Q: What surface does this minibinder cover on its target, the head-to-tail stopper?

Target sequence: MPDIYDRAKATVARNLAPRSRGGKGLELILRRTTEGEYDPETSGSTGGATIDYEGSGFRESYALKDIDGTLIKHGDFKIMISPVLLNGDDMPRPTTQDIVLFDGETYTINSVDPMDYAGLAVGFYVQARK

Starting binder, 84 residues: GYSYSEPMENFLVLFHLMAPGFPIDEDTFEDVVREMKEEGFSSEEILEGLEDAREYLEEEGETEVLEKFKKNRPIVVSIVRRLQ

Predicted starting complex, target first:
């Protein structure tokens, strides 16, 4: 029997699914780039990769009272990211080195607040900056 | 530390997700109430858990979560009574 955390994850995933699938969200891409290995013989790097994780979520503005000009700046957004990818696998936990492609725009991630309950991520709440 | 009943914990999780804006809806509350009844909790135990969640939120000073609780309490009570 699923516990409340499993049910919460399923509810968030359902409601953050893209509108084309009956949810309230849009498709997004979490883009992760890994650096290649240094090759001392050539003084170059090899093997680096970019991995795109196709998921969904939605974007909201910060309330004016929360914008302080240092940690949260005017023009920052909250992006609520579904705990699952479009293919049904778990969304990897975003990091501040990841990039979010959302609604035709590219964002860096300033902070990540995973909604964790007993080690289960129910969703992710990121501070996004253009 | 507090001892949390299963109904109390379920409601606290849902209200804490609602506060930042995650889309928890009436269907989710209904599903959770139905599951607790299938597990053998009575309507009285479920409503007691709901009240215990309110007391916890007030004691902890979680004002934003408490506002979500207050707006949704009538909906949850209605679900519990309908499913008696």
């Amino acid at each position: 029997m699923p516990d409340i955390y499993d049910r919460a994850k399923a509810t968030v995933a359902r409601n953050l699914a893209p509108r084309s699938r009956g949810g309230k969200g849009l498709e997004l891409i979490l883009r992760r780039t890994t650096e290649g290995e240094y090759d001392p013989e050539t003084s170059g790097s090899t093997g680096g990769a970019t991995i795109d994780y196709e998921g969904s979520g939605f974007r909201e503005s910060y309330a004016l009272k929360d914008i302080d000009g240092t940690l949260i700046k005017h023009g920052d957004f909250k992006i609520m990211i579904s705990p699952v990818l479009l293919n049904g696998d778990d969304m990897p936990r975003p990091t501040t080195q990841d990039i979010v492609l959302f609604d035709g725009e590219t964002y860096t991630i300033n902070s990540v607040d995973p909604m964790d309950y007993a080690g289960l991520a129910v969703g992710f709440y990121v501070q996004a900056r253009k | 530390g507090y001892s949390y009943s299963e109904p109390m914990e379920n409601f606290l999780v849902l209200f804490h997700l609602m506060a930042p804006g995650f889309p928890i809806d009436e269907d989710t509350f209904e599903d959770v109430v139905r599951e607790m009844k299938e597990e053998g909790f009575s309507s009285e135990e479920i409503l007691e858990g709901l009240e215990d969640a309110r007391e916890y939120l007030e004691e902890e000073g979680e004002t934003e979560v408490l506002e979500k609780f207050k707006k949704n309490r009538p909906i949850v009570v209605s679900i519990v009574r309908r499913l008696q």

A: It covers a largely nonpolar patch, with the target's helical Ile4, Ala8, Val12 and Leu16 beside its strand residues Met80 and Met115. Target Arg7 adds a charge. All structures and binding outcomes here are computed, so experiments might show something different.

Q: The first mutant changes binder Asn10 to Ile and Phe22 to Arg. Asn10 touches target Ile4, while Phe22, in a loop, rests against target Val12, Leu16, Met80, Met115 and Gly123. Is predicted binding tighter, looser or the same?

A: Looser. No reliable bound arrangement emerges. A charge on that nonpolar patch may be responsible, though the edits come together.

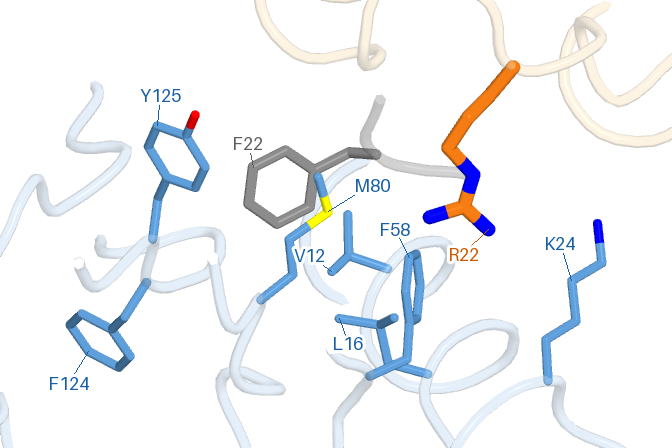
Phe22 to Arg overlaid on the starting pose, with the old side chain gray, the new one orange, and target residues including Val12, Leu16 and Met80 blue. Dashes in these pictures mark polar contacts in a single prediction; a bond that most other predictions lack is treated as absent in the text.

Q: Is the target expected to be bound less tightly after Phe22 to Arg alone?

A: Yes, less tightly. This edit is enough to leave the binder's placement uncertain, probably because burying arginine among hydrophobic groups is costly.

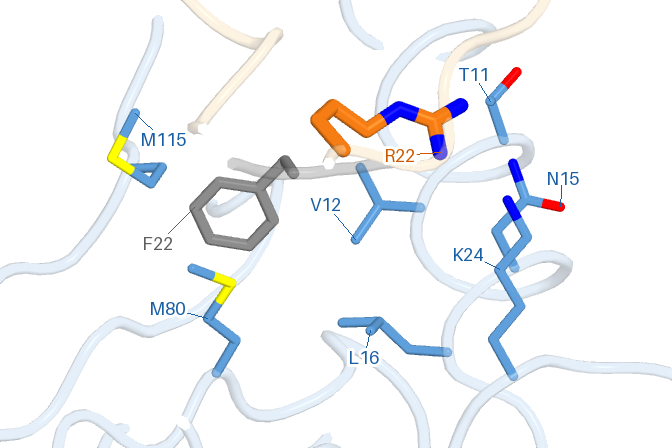
Phe22 to Arg overlaid on the starting pose, near target Val12, Leu16 and Met115.

Q: Glu35, in the binder's second helix, forms a salt bridge with target Arg7. Does modelled binding get worse or better with Glu35 to Gln?

A: Most likely neither. Glutamine lies against Arg7 and hydrogen-bonds to it, which may replace the charge pair. Binder Phe22 also picks up target Tyr125. The starting design remains the current lead.

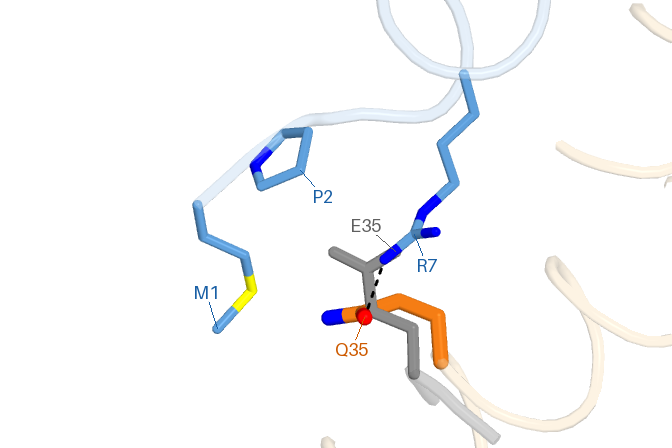
Glu35 to Gln, with target Met1, Pro2 and Arg7.

Q: Leu17, in the binder's first helix, touches target Met115. Which direction does predicted binding move with Leu17 to Phe?

A: Downward. The binder finds no convincing position, perhaps because the ring is too bulky here.

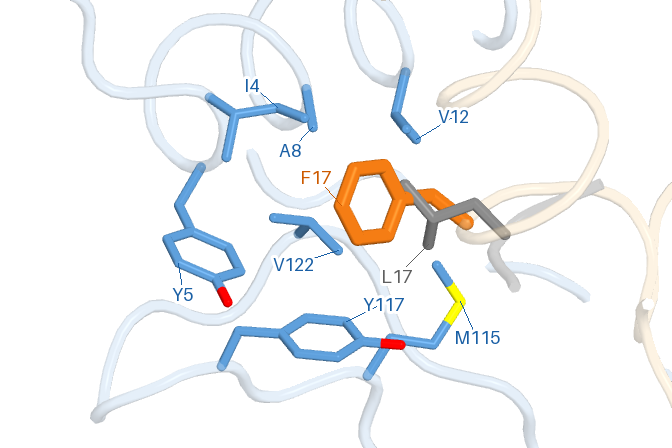
Leu17 to Phe, with target Ala8, Val12 and Met115.

Q: Binder Val32 and Glu39, in the second helix, make no lasting target contact. What is the computed verdict on Val32 to Met with Glu39 to Val?

A: Looser binding. The complex is poorly defined, and the old contacts do not explain why.

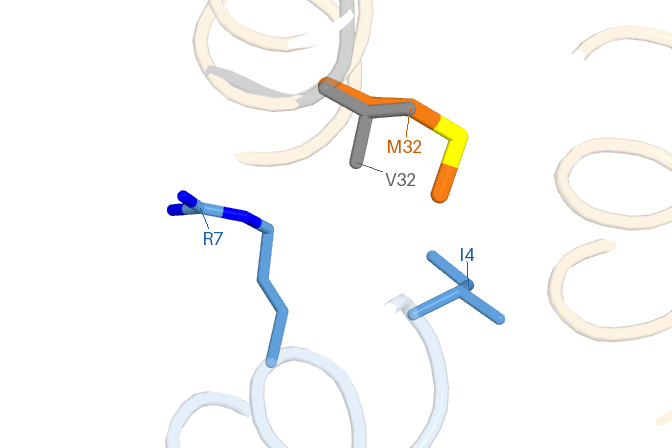
Val32 to Met overlaid on the starting pose, near target Ile4 and Arg7.

Q: Is binding predicted to weaken with binder Phe22 to Asn, on the nonpolar patch, plus Glu39 to Tyr, outside the contacts?

A: Yes, it weakens, with no dependable placement. Polar asparagine may suit the patch poorly, but its effect is not isolated.

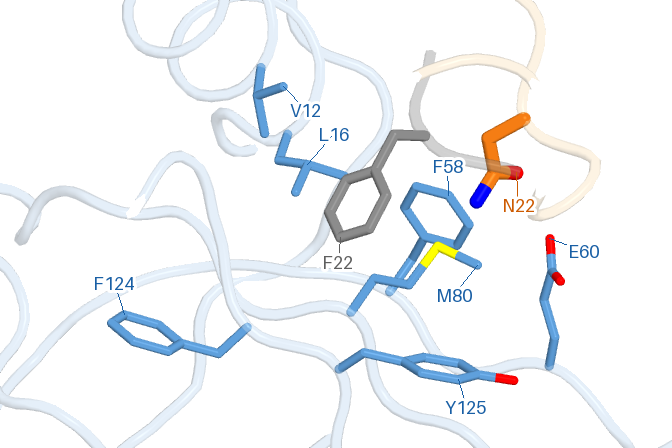
Phe22 to Asn overlaid on the starting pose, near target Val12, Leu16 and Met80.

Q: Val13, in the binder's first helix, touches target Ile4 and Ala8. Is modelled binding worse or better with Val13 to Tyr?

A: Most likely neither. Tyrosine keeps both contacts, reaches target Arg7 and Tyr117, and hydrogen-bonds to target Thr11. There seems to be room, though the cost of taking its hydroxyl out of water may offset the gains. The edit is not kept.

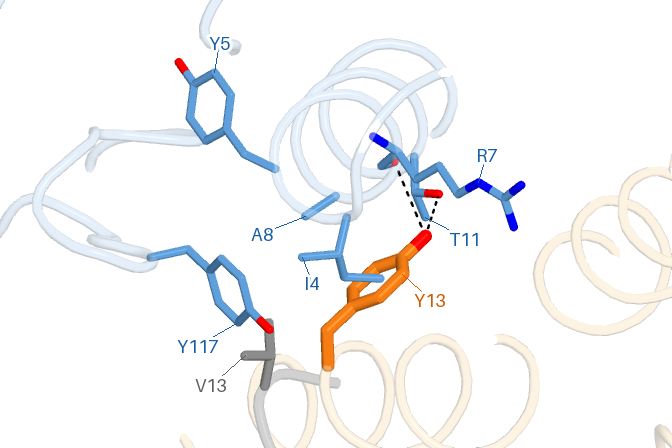
Val13 to Tyr, with target Ile4, Ala8, Thr11 and Tyr117.

Q: Thr28, in the binder's second helix, grazes target Thr11 and Arg14. Where does predicted binding go with Thr28 to Ser, plus Glu39 to Leu at that noncontacting position?

A: Downward. The docking becomes uncertain. Either the lost methyl group or the lost surface charge could matter.

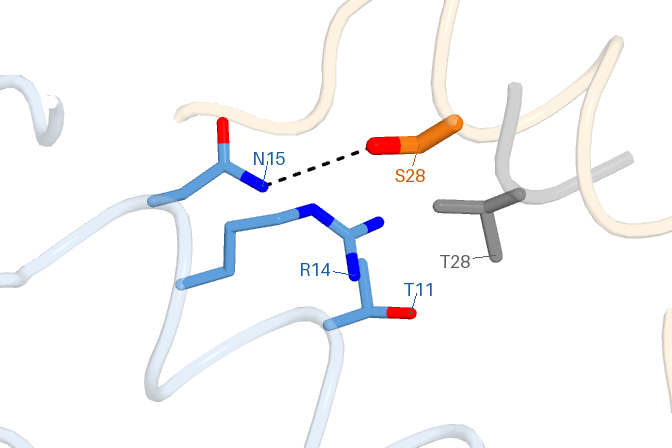
Thr28 to Ser, with target Thr11, Arg14 and Asn15.

Q: Binder loop residue Asp25 brushes target Asn15, and binder Glu35 pairs with target Arg7. What is the predicted verdict on Asp25 to Ala with Glu35 to Tyr?

A: Looser, with no clear bound position. Glutamine is tolerated at 35, so the missing salt bridge alone seems an unlikely cause.

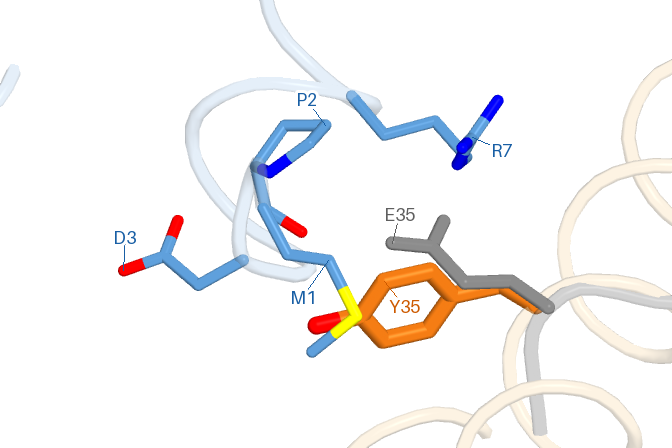
Glu35 to Tyr overlaid on the starting pose, near target Met1, Asp3 and Arg7.

Q: Is the modelled grip weaker with only Asp25 to Ser in that loop?

A: Yes, weaker, and no trustworthy complex appears. Aspartate's faint contact hardly explains this, though it might help shape the loop.

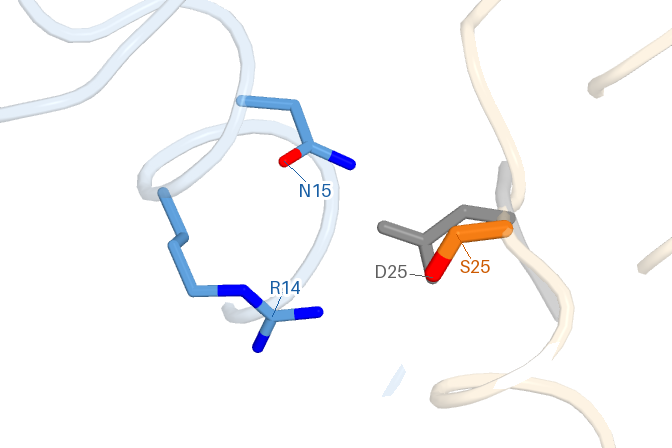
Asp25 to Ser overlaid on the starting pose, near target Arg14 and Asn15.

Q: Binder Val13 still touches target Ile4 and Ala8, and binder Phe22 covers the nonpolar patch. Does predicted binding get worse or better with Val13 to Met and Phe22 to Val?

A: Far better, most likely, and this mutant becomes the current lead. Met13 keeps both contacts and adds target Arg7, while Val22 only skims target Asn15, Met80 and Tyr125. Binder Leu17 gains target Ala8 and Thr11, and binder Pro23 gains target Lys24. A longer, flexible side chain and a smaller loop residue may together seat the binder better against the target helix, but neither can be credited alone.

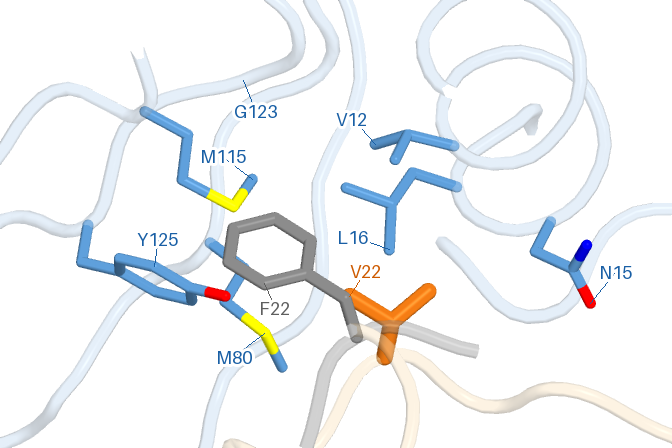
Phe22 to Val, with target Val12, Asn15, Met80 and Tyr125.

Q: Binder Leu17 now sits against target Ala8, Val12 and Thr11, while binder loop residue Ser3 has no stable contact. Which way does computed binding move with Ser3 to Thr and Leu17 to Phe?

A: Sharply downward, without a reliable placement. Phenylalanine at 17 also hurts by itself in the starting design, which suggests a space sized for leucine.

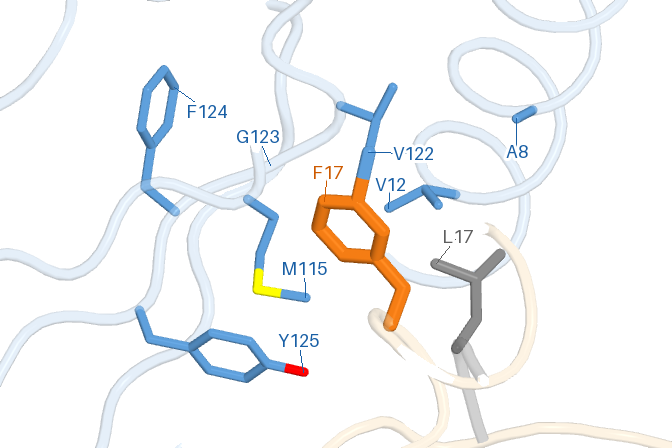
Leu17 to Phe, with target Ala8, Val12, Met115 and Tyr125.

Q: Binder Met13 contacts target Ile4, Arg7 and Ala8, and binder loop residue Ser42 has no steady partner. What is the modelled verdict on Met13 to Arg with Ser42 to Thr?

A: Far looser, and the binder's position is unresolved. A plausible cause is positive charge placed beside Arg7 on an otherwise nonpolar surface, although that edit is not tested alone.

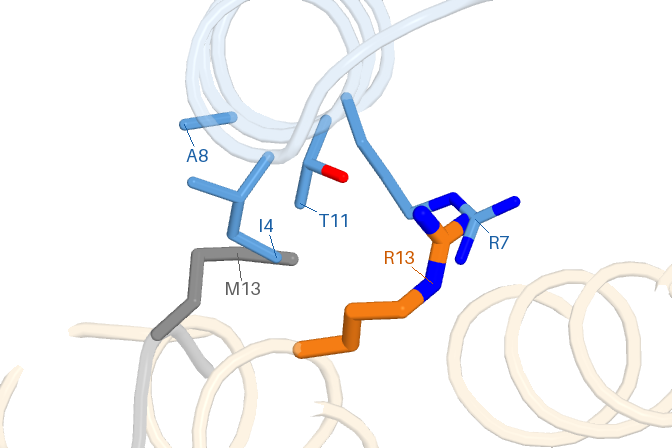
Met13 to Arg overlaid on the current lead's pose, near target Ile4, Arg7 and Ala8.

Q: In the current lead, Glu39 forms a salt bridge with target Arg7, while Ser3 stays free of the target. Is binding expected to loosen with Ser3 to Arg and Glu39 to Asp?

A: No, it stays about equally tight. Neither new residue holds a target contact, so that bridge appears dispensable. The current lead is unchanged.

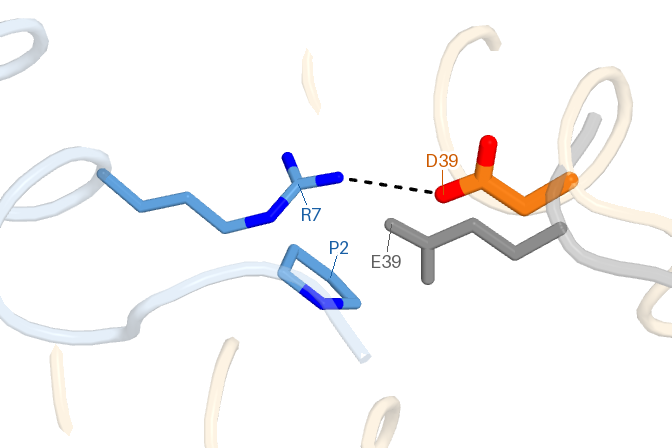
Glu39 to Asp, with target Pro2 and Arg7.

Q: Pro20, late in the binder's first helix, leans on target Tyr125. Is predicted binding worse or better with Pro20 to Lys?

A: Far better, most likely, making this the current lead. Lys20 lies along target Met115 and hydrogen-bonds to the backbone of target Asp116, while its own backbone hydrogen-bonds to Tyr125. Binder His16 gains target Tyr117, and binder Val22 settles against target Asn15. Lysine probably suits these strands because its long carbon chain covers nonpolar surface while its tip reaches a polar partner.

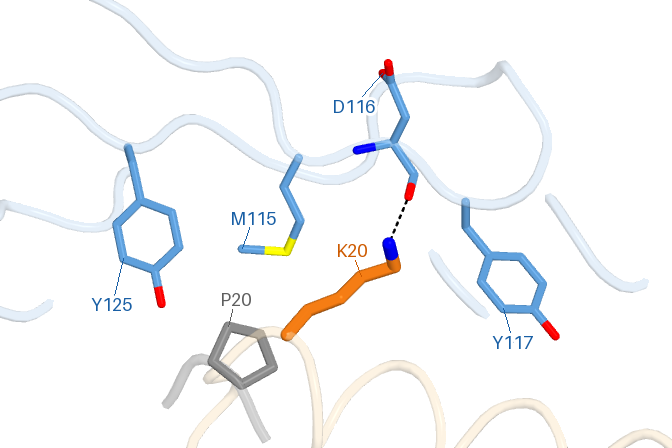
Pro20 to Lys, with target Met115, Asp116, Tyr117 and Tyr125.

Q: Asp31, in the binder's second helix, forms a salt bridge with target Arg14, and Ile79, in its fourth, has no regular target contact. Which direction does modelled binding take with Asp31 to Ile and Ile79 to Val?

A: Upward, and both edits join the current lead. Ile31 rests against Arg14, while Val79 stays off the interface. Binder Ile24 gains target Thr11, and binder Glu35 loses a salt bridge to Arg14. Nonpolar contact with that arginine may outweigh the charge pairs, though Val79 could contribute indirectly.

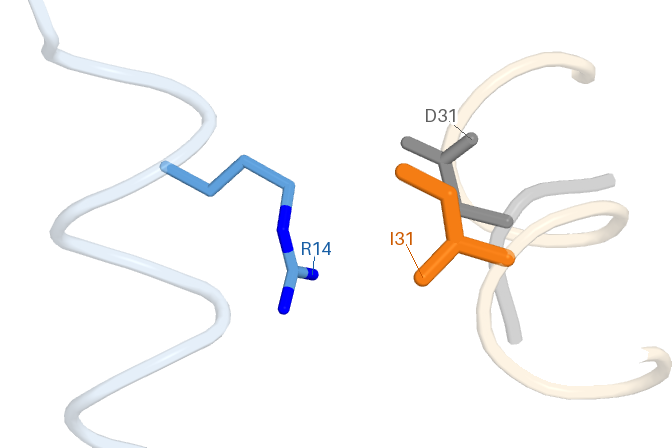
Asp31 to Ile, with target Arg14.

Q: Leu12, in the binder's first helix, just reaches target Tyr117. Is computed binding tighter, looser or the same with Leu12 to Ala?

A: About the same. Alanine keeps the glancing contact, suggesting that leucine's bulk adds little. The edit is not carried forward.

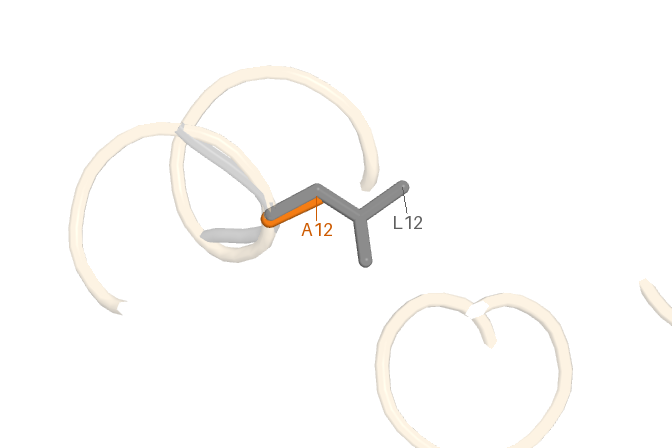
Leu12 to Ala, with no target residue near enough to draw.

Q: Binder Met13 now touches target Ile4, Arg7, Ala8 and Tyr117. Is the target predicted to be held less tightly after Met13 to Thr?

A: Yes, far less tightly. Threonine keeps Ala8 and Tyr117, even hydrogen-bonding to the latter, but loses Ile4 and Arg7. Binder Glu6 also loses target Met1. The short, polar side chain probably cannot span the site.

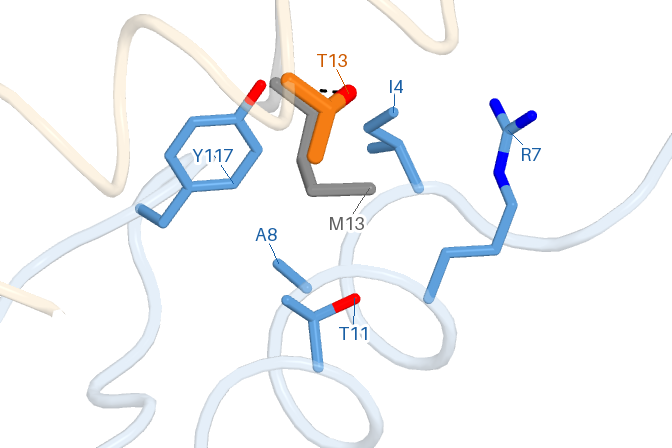
Met13 to Thr, with target Ile4, Arg7, Ala8 and Tyr117.

Q: Which design comes out best overall?

A: The one carrying Val13 to Met, Pro20 to Lys, Phe22 to Val, Asp31 to Ile and Ile79 to Val. It has a confidently modelled interface and is predicted to bind far better than the start.

Its sequence: GYSYSEPMENFLMLFHLMAKGVPIDEDTFEIVVREMKEEGFSSEEILEGLEDAREYLEEEGETEVLEKFKKNRPIVVSVVRRLQ

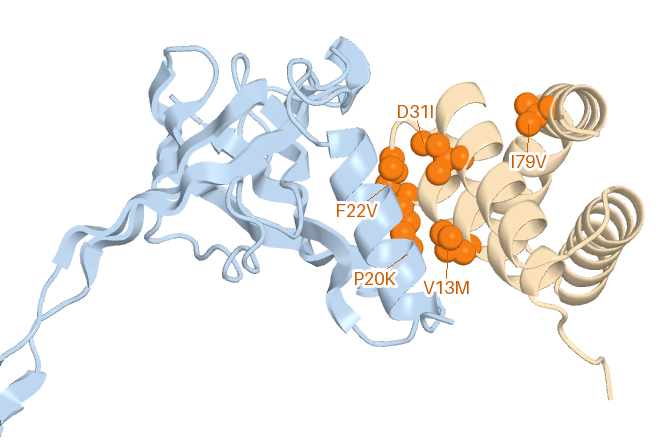
The whole final complex, with the target pale blue, the binder pale orange, and side chains that differ from the start as orange spheres.

Q: What does this target want from a binder?

A: The predictions favor nonpolar side chains fitted along the target helix: a long, flexible methionine at binder position 13, leucine at 17 and, alongside that methionine, a small valine at 22. They also favor lysine at 20 to reach the target's strands and, less certainly, isoleucine at 31 against target Arg14. Polar contacts line the edges, where binder Glu6, Glu9 and Asn10 meet target Arg7, binder Asp25 pairs with target Lys24, and binder Thr28 hydrogen-bonds to target Asn15.

In the binder, the predictions argue against phenylalanine at 17, arginine at 22, threonine at 13 and serine at 25. Arginine at 13 and asparagine at 22 also look unfavorable, though each appears only alongside another edit.